# Mutating an antibody against a Lachnospiraceae DUF2325 domain-containing protein

Target sequence: MSVVIVGGHDRMVSQYKKICKEHKCKVKVFTQMRADFCNQIGKPDAVILFTNTVSHKMVRCAVAEAEKNDAEIIRSHTSSQAALNKILSQICA

Starting antibody Fv, with heavy (HC) and light (LC) chains each numbered sequentially: VH: QVQLVESGPGLVQPSQSLSITCTVSGFSLTDHLIHWVRQSPGKGLEWLGVIWSDGSKDYNAAFISRLSITKDNSKSQVFFKMNSLQPNDTAVYYCDRGEGRGQDLAYWGQGTLVTVSA VL: DVLMTQSPLSLPVSLGDQASISCRSSQTLQLTRTINLLEWYLQKPGQSPKLLIYKASNRAYGVPDRFSGSGSGTDFTLKISRVEAEDLGVYYCFQTRHDPNTFGGGTKLEIK

Co-folded model of the target and the binder:
Amino acid sequence: MSVVIVGGHDRMVSQYKKICKEHKCKVKVFTQMRADFCNQIGKPDAVILFTNTVSHKMVRCAVAEAEKNDAEIIRSHTSSQAALNKILSQICA
Amino acid sequence: QVQLVESGPGLVQPSQSLSITCTVSGFSLTDHLIHWVRQSPGKGLEWLGVIWSDGSKDYNAAFISRLSITKDNSKSQVFFKMNSLQPNDTAVYYCDRGEGRGQDLAYWGQGTLVTVSA
Amino acid sequence: DVLMTQSPLSLPVSLGDQASISCRSSQTLQLTRTINLLEWYLQKPGQSPKLLIYKASNRAYGVPDRFSGSGSGTDFTLKISRVEAEDLGVYYCFQTRHDPNTFGGGTKLEIK
């Protein structure tokens, strides 16, 4: 299971990676817009979008790439450790 | 075999605090989350909160001002504390474990009845 | 909070009948195009609830195939193809899509 996390707080990146590892999920985390963000999303099984922390530009790009690659899009208005745990318990093994 | 056992005080006076211990066996709290649920005649089943394997917590907003969930992984125990009890907090209290992949309350304890007297 | 409305509140049946129980949510329970975060529980008299169905249509381990769940979005149904005595009790739906997680009010399956 591979996921891309879009949004969240910079200080949480290591915790997001730890939580994904505990759920046996491969992860890439993008908390801010980077020059090649859209191309780096790839073809994950799911894109987790933390809507409380993302720019409109990141949202449009993430949604477009997920639709293009037939990836699932999961939106969460909160970006806490508990929010990520809940999502991953529903989609990961 | 997976087992959860709630241990509580039975009777609590109004305005006092409730403490319930959930003792688990057959699995490690470092690998599994624990939910808390109660059941009362007036309000039915209510989800109260969860403690995840990493120690992060999520509380039902209706209870967040008076509820604390903690655990001790080495003792295989989860601790439920709720302050300022009133008679309408009379219920059977359960701790529950999930099974993953969307099976949120797959294993239930037998529950412990807590009565808040007048 | 998401309101979970079950109907009927009481469902009297004869053994061997088909039973159908409805759960409607005030908000969509869809997480993905294929995942709806709706569960069904049975509480038999004097027992703790037991998980029957998760993600709207998946049977939990050991649950007989006479139980089937269906629906998506805001409307969900639990069907029992041939009611047996061990199926009697109160059925609850439960959603985990929105915070806080919420239960339905229950449907009592009982003998006529």
């Amino acid at each position: 299971m591979s996921v891309v996390i879009v949004g969240g707080h910079d200080r949480m990146v290591s915790q997001y990676k730890k939580i994904c590892k505990e759920h046996k999920c491969k992860v890439k985390v993008f908390t801010q817009m980077r020059a090649d963000f859209c191309n780096q999303i790839g073809k994950p099984d799911a894109v987790i979008l933390f809507t409380n922390t993302v720019s409109h530009k990141m949202v449009r790009c993430a949604v477009a790439e997920a639709e293009k690659n037939d990836a699932e899009i999961i939106r969460s208005h909160t970006s806490s450790q508990a929010a990520l745990n809940k999502i991953l318990s529903q989609i990961c093994a | 075999q997976v087992q959860l056992v709630e241990s509580g005080p039975g009777l609590v006076q109004p305005s006092q605090s409730l403490s319930i211990t959930c003792t688990v066996s057959g699995f490690s709290l470092t690998d599994h989350l624990i939910h808390w649920v109660r059941q009362s005649p007036g309000k039915g089943l209510e989800w109260l909160g969860v403690i995840w394997s990493d120690g992060s917590k999520d509380y039902n907003a209706a209870f967040i001002s008076r509820l604390s969930i903690t655990k001790d992984n080495s003792k295989s125990q989860v601790f439920f504390k709720m302050n300022s009890l009133q008679p309408n907090d009379t219920a059977v209290y359960y701790c529950d474990r999930g099974e993953g992949r969307g099976q949120d309350l797959a294993y239930w304890g037998q529950g412990t009845l807590v009565t808040v007297s007048a | 909070d998401v309101l979970m409305t079950q109907s009927p509140l009481s469902l009297p049946v004869s053994l061997g009948d088909q039973a159908s129980i409805s759960c409607r949510s005030s908000q969509t329970l869809q997480l993905t195009r294929t995942i709806n975060l709706l569960e069904w529980y049975l509480q038999k008299p004097g027992q703790s609830p037991k998980l029957l169905i998760y993600k709207a249509s998946n049977r939990a381990y050991g649950v007989p195939d006479r139980f089937s769940g269906s629906g998506s979005g805001t409307d969900f149904t639990l069907k029992i193809s041939r009611v047996e005595a061990e199926d009697l009790g109160v059925y609850y739906c439960f959603q985990t899509r929105h915070d806080p997680n919420t239960f339905g009010g229950g449907t009592k399956l009982e003998i006529k």

Every structure and effect on binding described here comes from computation rather than experiment.

## Round 1: HC W to D at position 52, HC R to Y at 101, LC R to W at 97

What happens when three loops change together?

Result: Computed binding drops sharply. In the parent sequence, HC W52 rests against the target's helical A82, N85 and K86, HC R101 hydrogen-bonds backbone to backbone with target S89, and LC R97 grazes target R75. The variant cannot be placed reliably, and no mutation can be singled out.

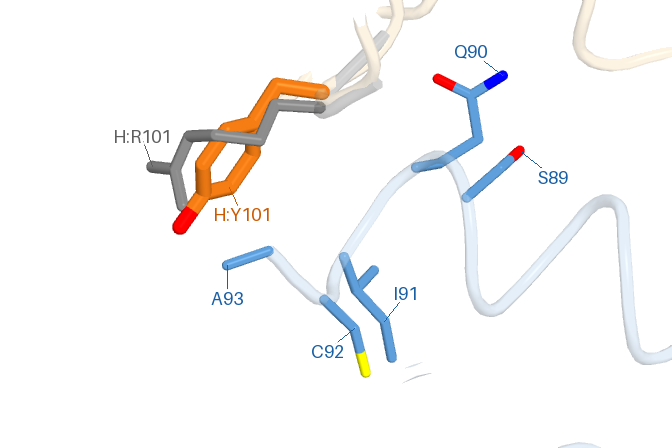
HC R101Y overlaid on the parent pose near target S89–A93, with the old side chain gray, the new orange and the target blue. Each close-up shows one of several predicted models, with close polar atoms joined by dashes; the text counts only contacts that most of the models share.

## Round 2: LC R to V at position 33, LC L to F at 37

Does CDR-L1 accept two hydrophobic replacements?

Result: The variant is far less likely to bind, by the model. Valine cannot reproduce LC R33's salt bridges to target D70 and E72, and phenylalanine may crowd target Q90, which LC L37 touches. Without a dependable pose, both explanations are tentative.

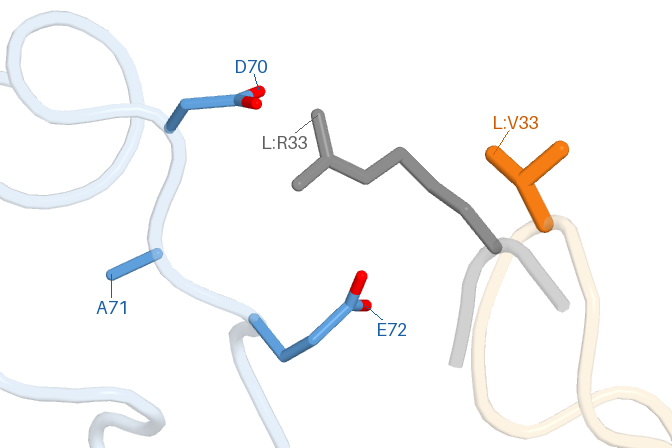
LC R33V overlaid on the parent pose near target D70–E72.

## Round 3: LC L to D at position 31

What does an acid do in CDR-L1?

Result: A much weaker binder is expected. LC L31 lies against I74 on a target strand, and no convincing pose survives its replacement. Burying a charge against that hydrophobic side chain is probably costly.

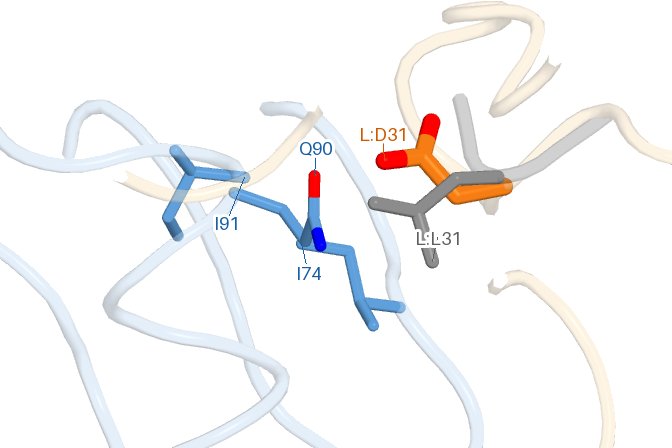
LC L31D overlaid on the parent pose near target I74, Q90 and I91.

## Round 4: LC R to H at position 33

Can histidine stand in for arginine?

Result: Computed binding rises greatly, making this the parent sequence. LC H33 gives up both salt bridges but hydrogen-bonds to target E72. New hydrogen bonds join HC S53, D54 and R101 to target E22, Q81 and the I91 backbone, respectively. These distant adjustments may explain the gain, since the local contacts do not.

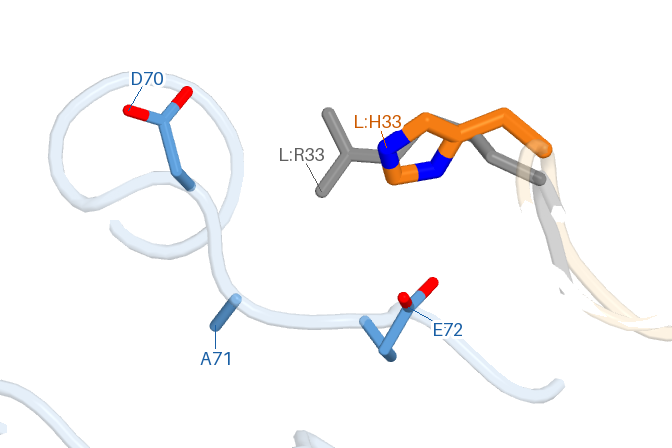
LC R33H beside target D70–E72.

## Round 5: HC W to L at position 52, HC Q to F at 103, LC L to V at 37

How does redistributing hydrophobic bulk play out?

Result: The model expects a stronger binder, and all three mutations carry forward. HC L52 covers target Q81 and A82, whereas tryptophan spanned A82 to S89. HC F103 meets target K86, where glutamine had no steady partner, and LC V37 still touches target Q90.

The pose shifts. Target E22 gains a salt bridge with HC R101, while losing its bond to HC S53 and its closeness to the like-charged HC D54. Better charge pairing plausibly contributes.

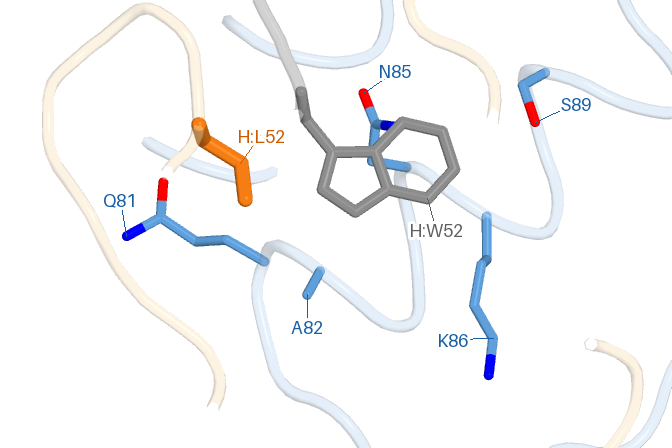
HC W52L beside target Q81, A82, N85, K86 and S89.

## Round 6: HC L to G at position 52, LC R to F at 97

What follows from removing one side chain and making another aromatic?

Result: Computed binding falls steeply, with no trustworthy pose. Glycine has no side chain to cover target Q81 and A82, and LC R97's hydrogen bond to the target's R75 backbone is also at stake. Either could matter.

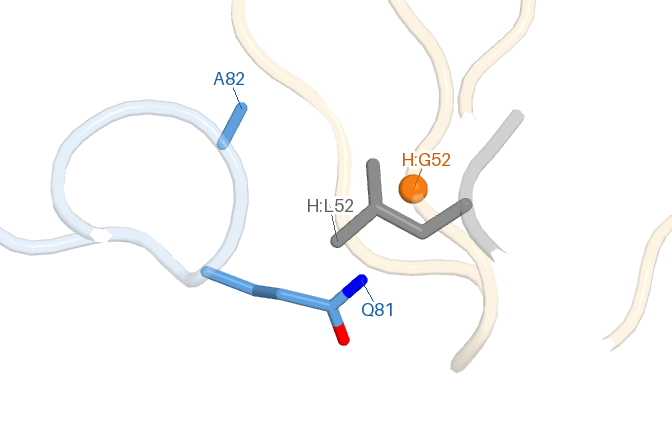
HC L52G beside target Q81 and A82.

## Round 7: HC L to M at position 33, LC T to F at 32

How do the two CDR1 loops respond?

Result: Binding becomes much less likely in the model, and the pose is uncertain. HC L33 only brushes target N85, while LC T32 nestles against target E72 and I74, where a ring may not fit.

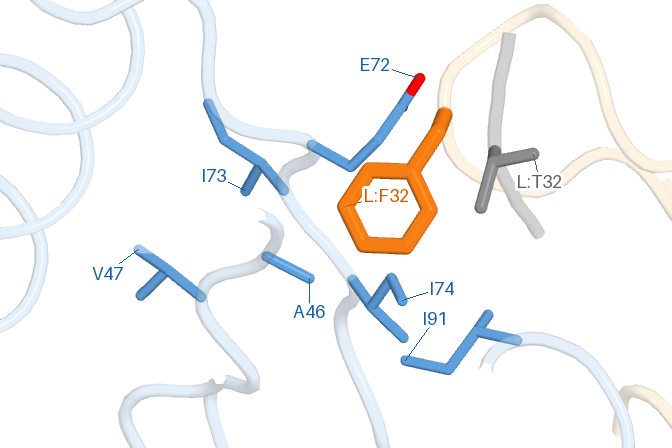
LC T32F overlaid on the parent pose near target A46, E72, I74 and I91.

## Round 8: HC R to S at position 101, LC H to Q at 33

Will neutral polar residues serve here?

Result: Computed binding goes down. HC S101 hydrogen-bonds to target H23 and N85 but forfeits the E22 salt bridge. LC Q33 keeps the backbone bond to target E72, losing histidine's additional one. Both losses may count.

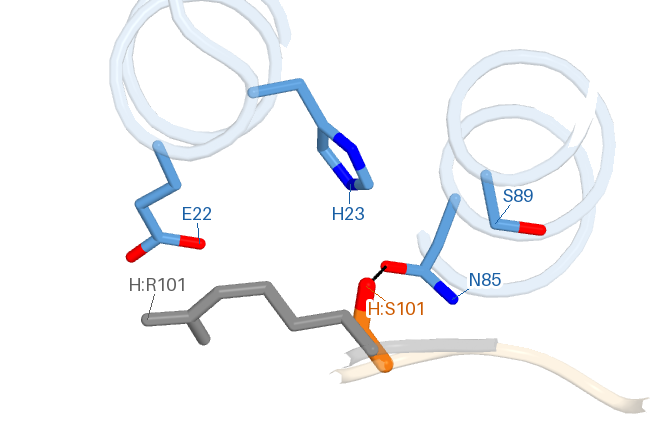
HC R101S beside target E22, H23, N85 and S89.

## Round 9: HC S to R at position 56, LC I to L at 35

What about a longer side chain in CDR-H2, paired with an isomer swap?

Result: This is expected to be a weaker binder. HC R56 retains serine's hydrogen bond to target Q81 and reaches Q15. LC L35 leans on target Q90, which isoleucine only skimmed. These added contacts leave the decline unexplained.

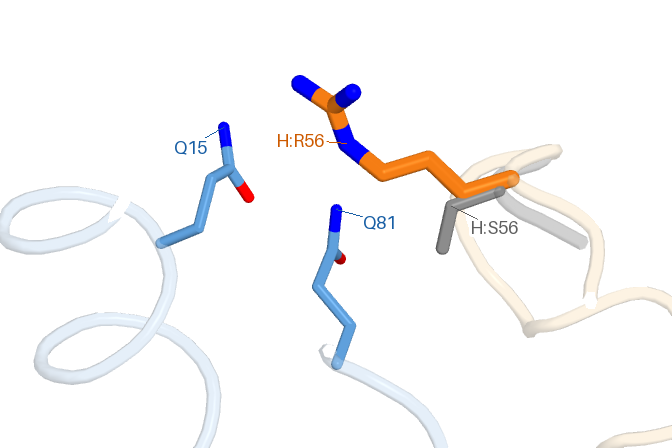
HC S56R beside target Q15 and Q81.

## Round 10: HC F to Y at position 103, LC H to Y at 33, LC T to F at 96

How do three aromatic replacements fare?

Result: By the model, binding is less likely. HC Y103 adds contact with target S89, and LC F96 spreads over target K86, S89 and Q90. However, LC Y33 nearly lets go of target E72 and LC T32 leaves I74, so a looser hold on the strand may be responsible.

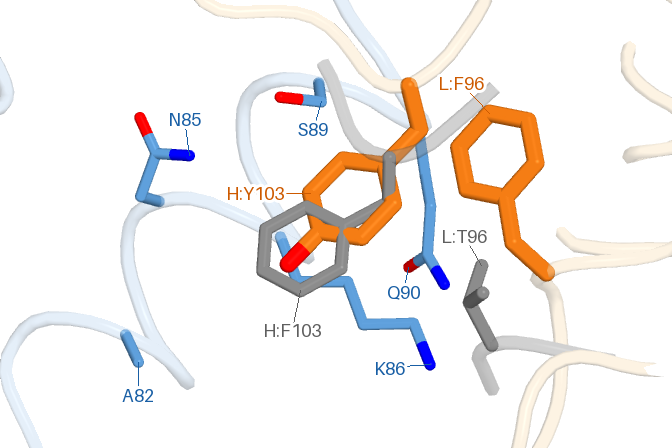
HC F103Y and LC T96F beside target K86, S89 and Q90.

## Round 11: LC R to P at position 97

Does proline suit CDR-L3?

Result: Computed binding plunges. The hydrogen bond to the target's R75 backbone disappears, with nothing steady replacing it. Proline cannot donate such a bond and may also distort the loop.

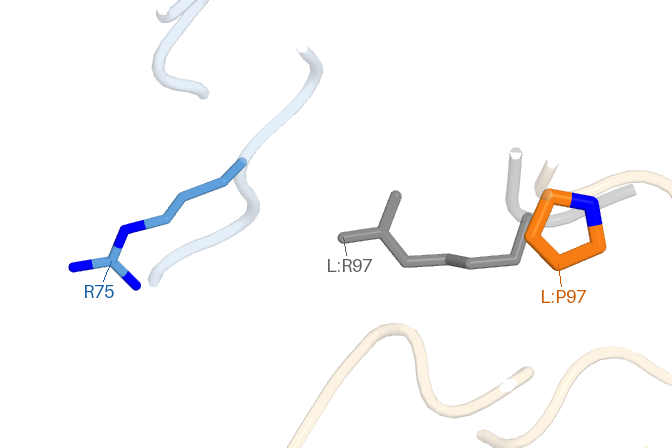
LC R97P beside target R75.

## Round 12: HC R to N at position 101, LC L to G at 31, LC T to L at 32

What if two side chains shrink while another grows?

Result: The prediction is a far weaker binder, lacking a credible pose. Asparagine cannot form HC R101's salt bridge to target E22, and both LC mutations alter residues covering target I74. Their effects cannot be separated.

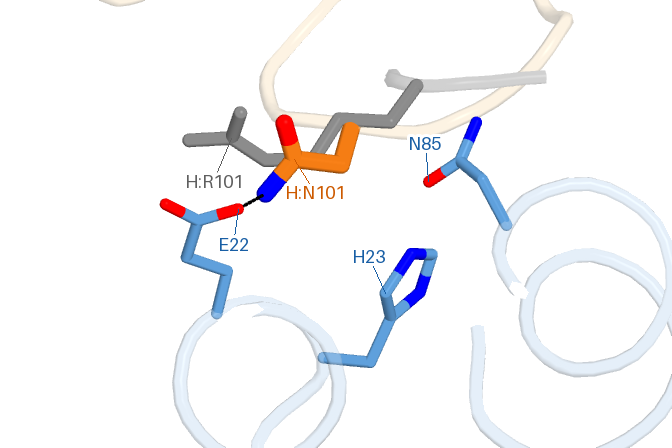
HC R101N beside target E22, H23 and N85.

## Round 13: HC D to N at position 104, LC H to R at 33

What happens when arginine returns and an acid is neutralized?

Result: Computed binding goes up, and both mutations enter the parent sequence. LC R33 regains its salt bridges to target D70 and E72, while neither residue at HC 104 makes steady contact. Given round 4, either arginine suits the shifted pose better or removing the HC charge helps indirectly.

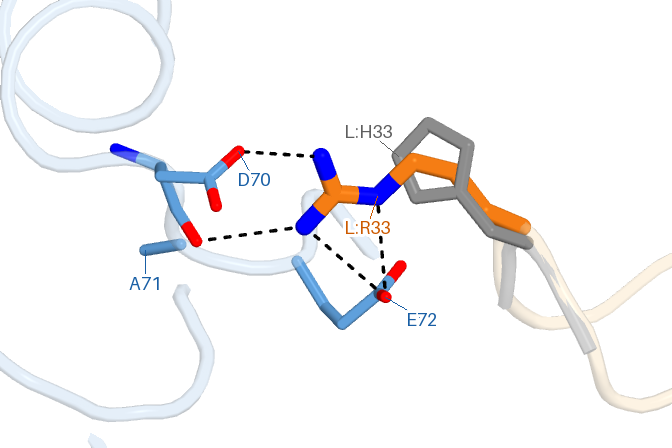
LC H33R beside target D70–E72.

## Round 14: HC F to W at position 103

Does a larger ring matter in CDR-H3?

Result: Computed binding is essentially unchanged, so phenylalanine stays. HC W103 keeps target K86, reaches A82 and hydrogen-bonds to N85, but HC R101 loses its backbone bond to N85. The exchange apparently evens out.

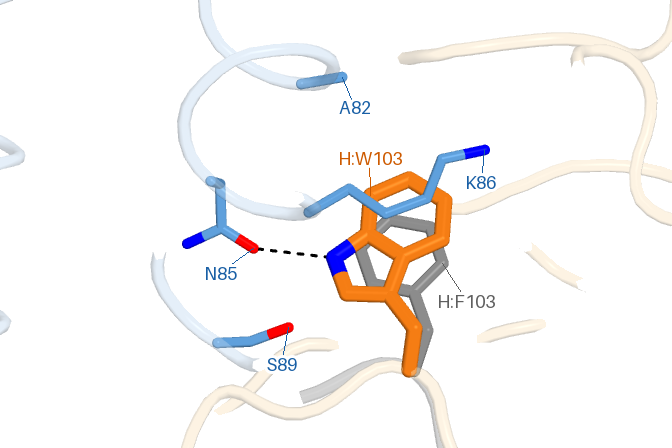
HC F103W beside target A82, N85, K86 and S89.

## Round 15: HC S to Y at position 56, LC L to A at 31

Can bulk be traded between chains?

Result: The model predicts a weaker binder. HC Y56 extends over target S80, Q81 and A82, but LC A31 hardly reaches target I74 and Q90, which leucine covered. As in round 3, losing that hydrophobic cover seems costly.

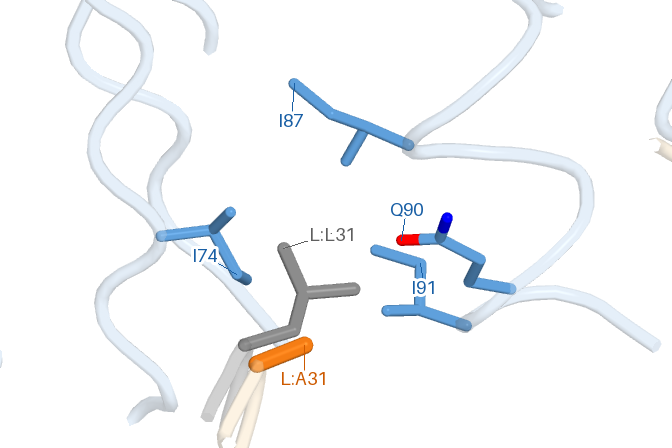
LC L31A beside target I74, I87, Q90 and I91.

## Round 16: HC R to K at position 101, LC I to R at 35

How do these two basic replacements perform?

Result: Computed binding declines. Despite its charge, HC K101 loses target E22 and H23, keeping only the backbone bond to N85. LC R35 trades contact with target I91 for a bond to the Q90 backbone, which LC K55 releases. Arginine's reach may matter at HC 101, though this pair cannot prove it.

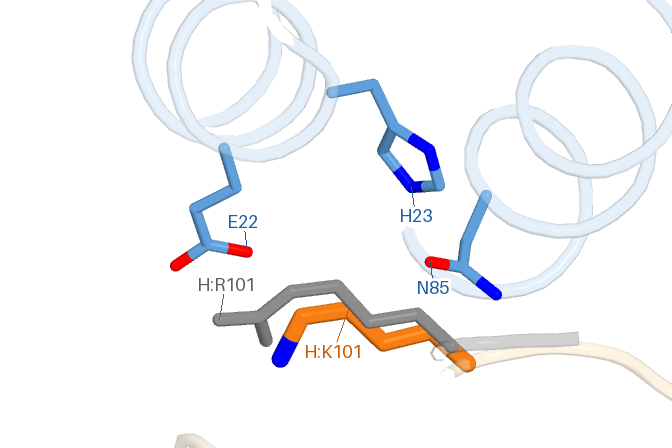
HC R101K beside target E22, H23 and N85.

## Round 17: HC F to Y at position 103, LC R to L at 33

What comes of adding a hydroxyl and removing a charge?

Result: The variant is less likely to bind, by the model. HC Y103 still meets target K86. LC L33 stays against target E72 without either salt bridge, and LC R97 and D99 lose their bonds to target R75 and T78. Those polar losses probably contribute.

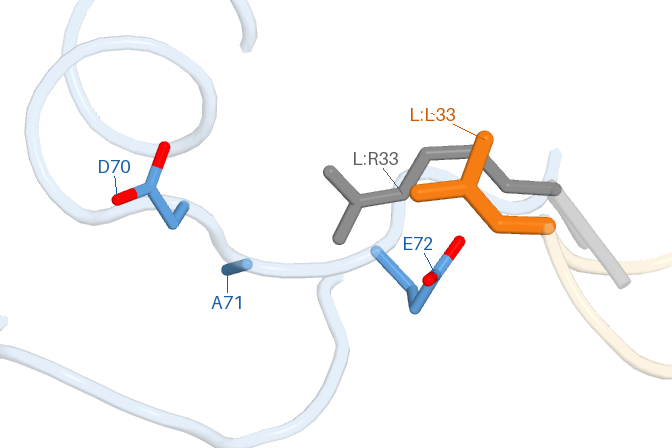
LC R33L beside target D70–E72.

## Round 18: HC L to M at position 52, LC T to Y at 32, LC H to V at 98

What does this combination across three loops bring?

Result: A much weaker binder is predicted. HC M52 swaps target Q81 for N85, and LC V98 loses histidine's faint contact with target K86. LC Y32 reaches additional target residues, including M1, D45 and A46, yet LC R33 loses target D70. The ring may displace its neighbor.

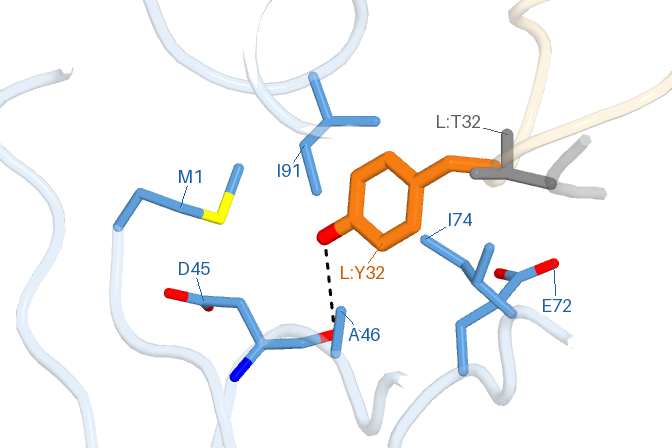
LC T32Y beside target M1, D45, A46, E72, I74 and I91.

## What this target wants from a binder

The best design comes from round 13 and is expected to bind far more strongly than the start. It carries HC L52, F103 and N104 plus LC V37, with LC R33 restored.

Final sequence: VH: QVQLVESGPGLVQPSQSLSITCTVSGFSLTDHLIHWVRQSPGKGLEWLGVILSDGSKDYNAAFISRLSITKDNSKSQVFFKMNSLQPNDTAVYYCDRGEGRGFNLAYWGQGTLVTVSA VL: DVLMTQSPLSLPVSLGDQASISCRSSQTLQLTRTINVLEWYLQKPGQSPKLLIYKASNRAYGVPDRFSGSGSGTDFTLKISRVEAEDLGVYYCFQTRHDPNTFGGGTKLEIK

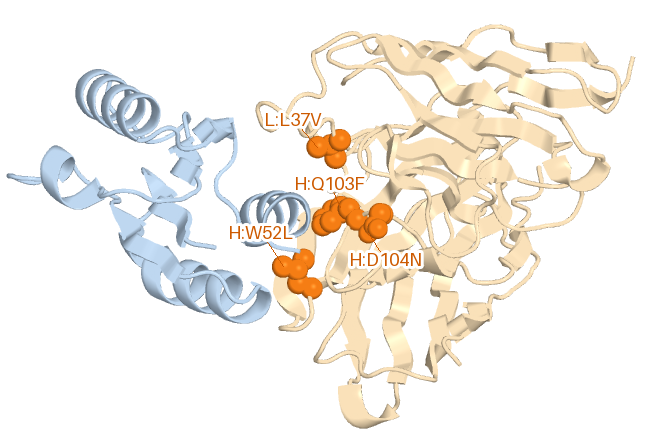
The final complex, with the target pale blue, the binder pale orange and side chains differing from the start as orange spheres.

Along the target's strand, the predictions favor hydrophobic leucine at LC 31 and compact threonine at LC 32 against I74, with LC R97 bonding to the R75 backbone. LC 33 suits a hydrogen-bond donor facing target E72, either histidine or, in the final setting, arginine.

On the helices, they favor HC R101 paired with target E22, HC L52 over Q81 and A82, and LC V37 against Q90. Target K86 takes phenylalanine or tryptophan at HC 103, plus polar partners at LC D99 and N101.

The clearest things to avoid are an acid at LC 31 and proline at LC 97. Bulk at LC 32, larger residues at HC 56 and replacements for HC R101 also fare poorly in the model, though only tested alongside other mutations. Extra contacts alone do not reliably raise computed binding.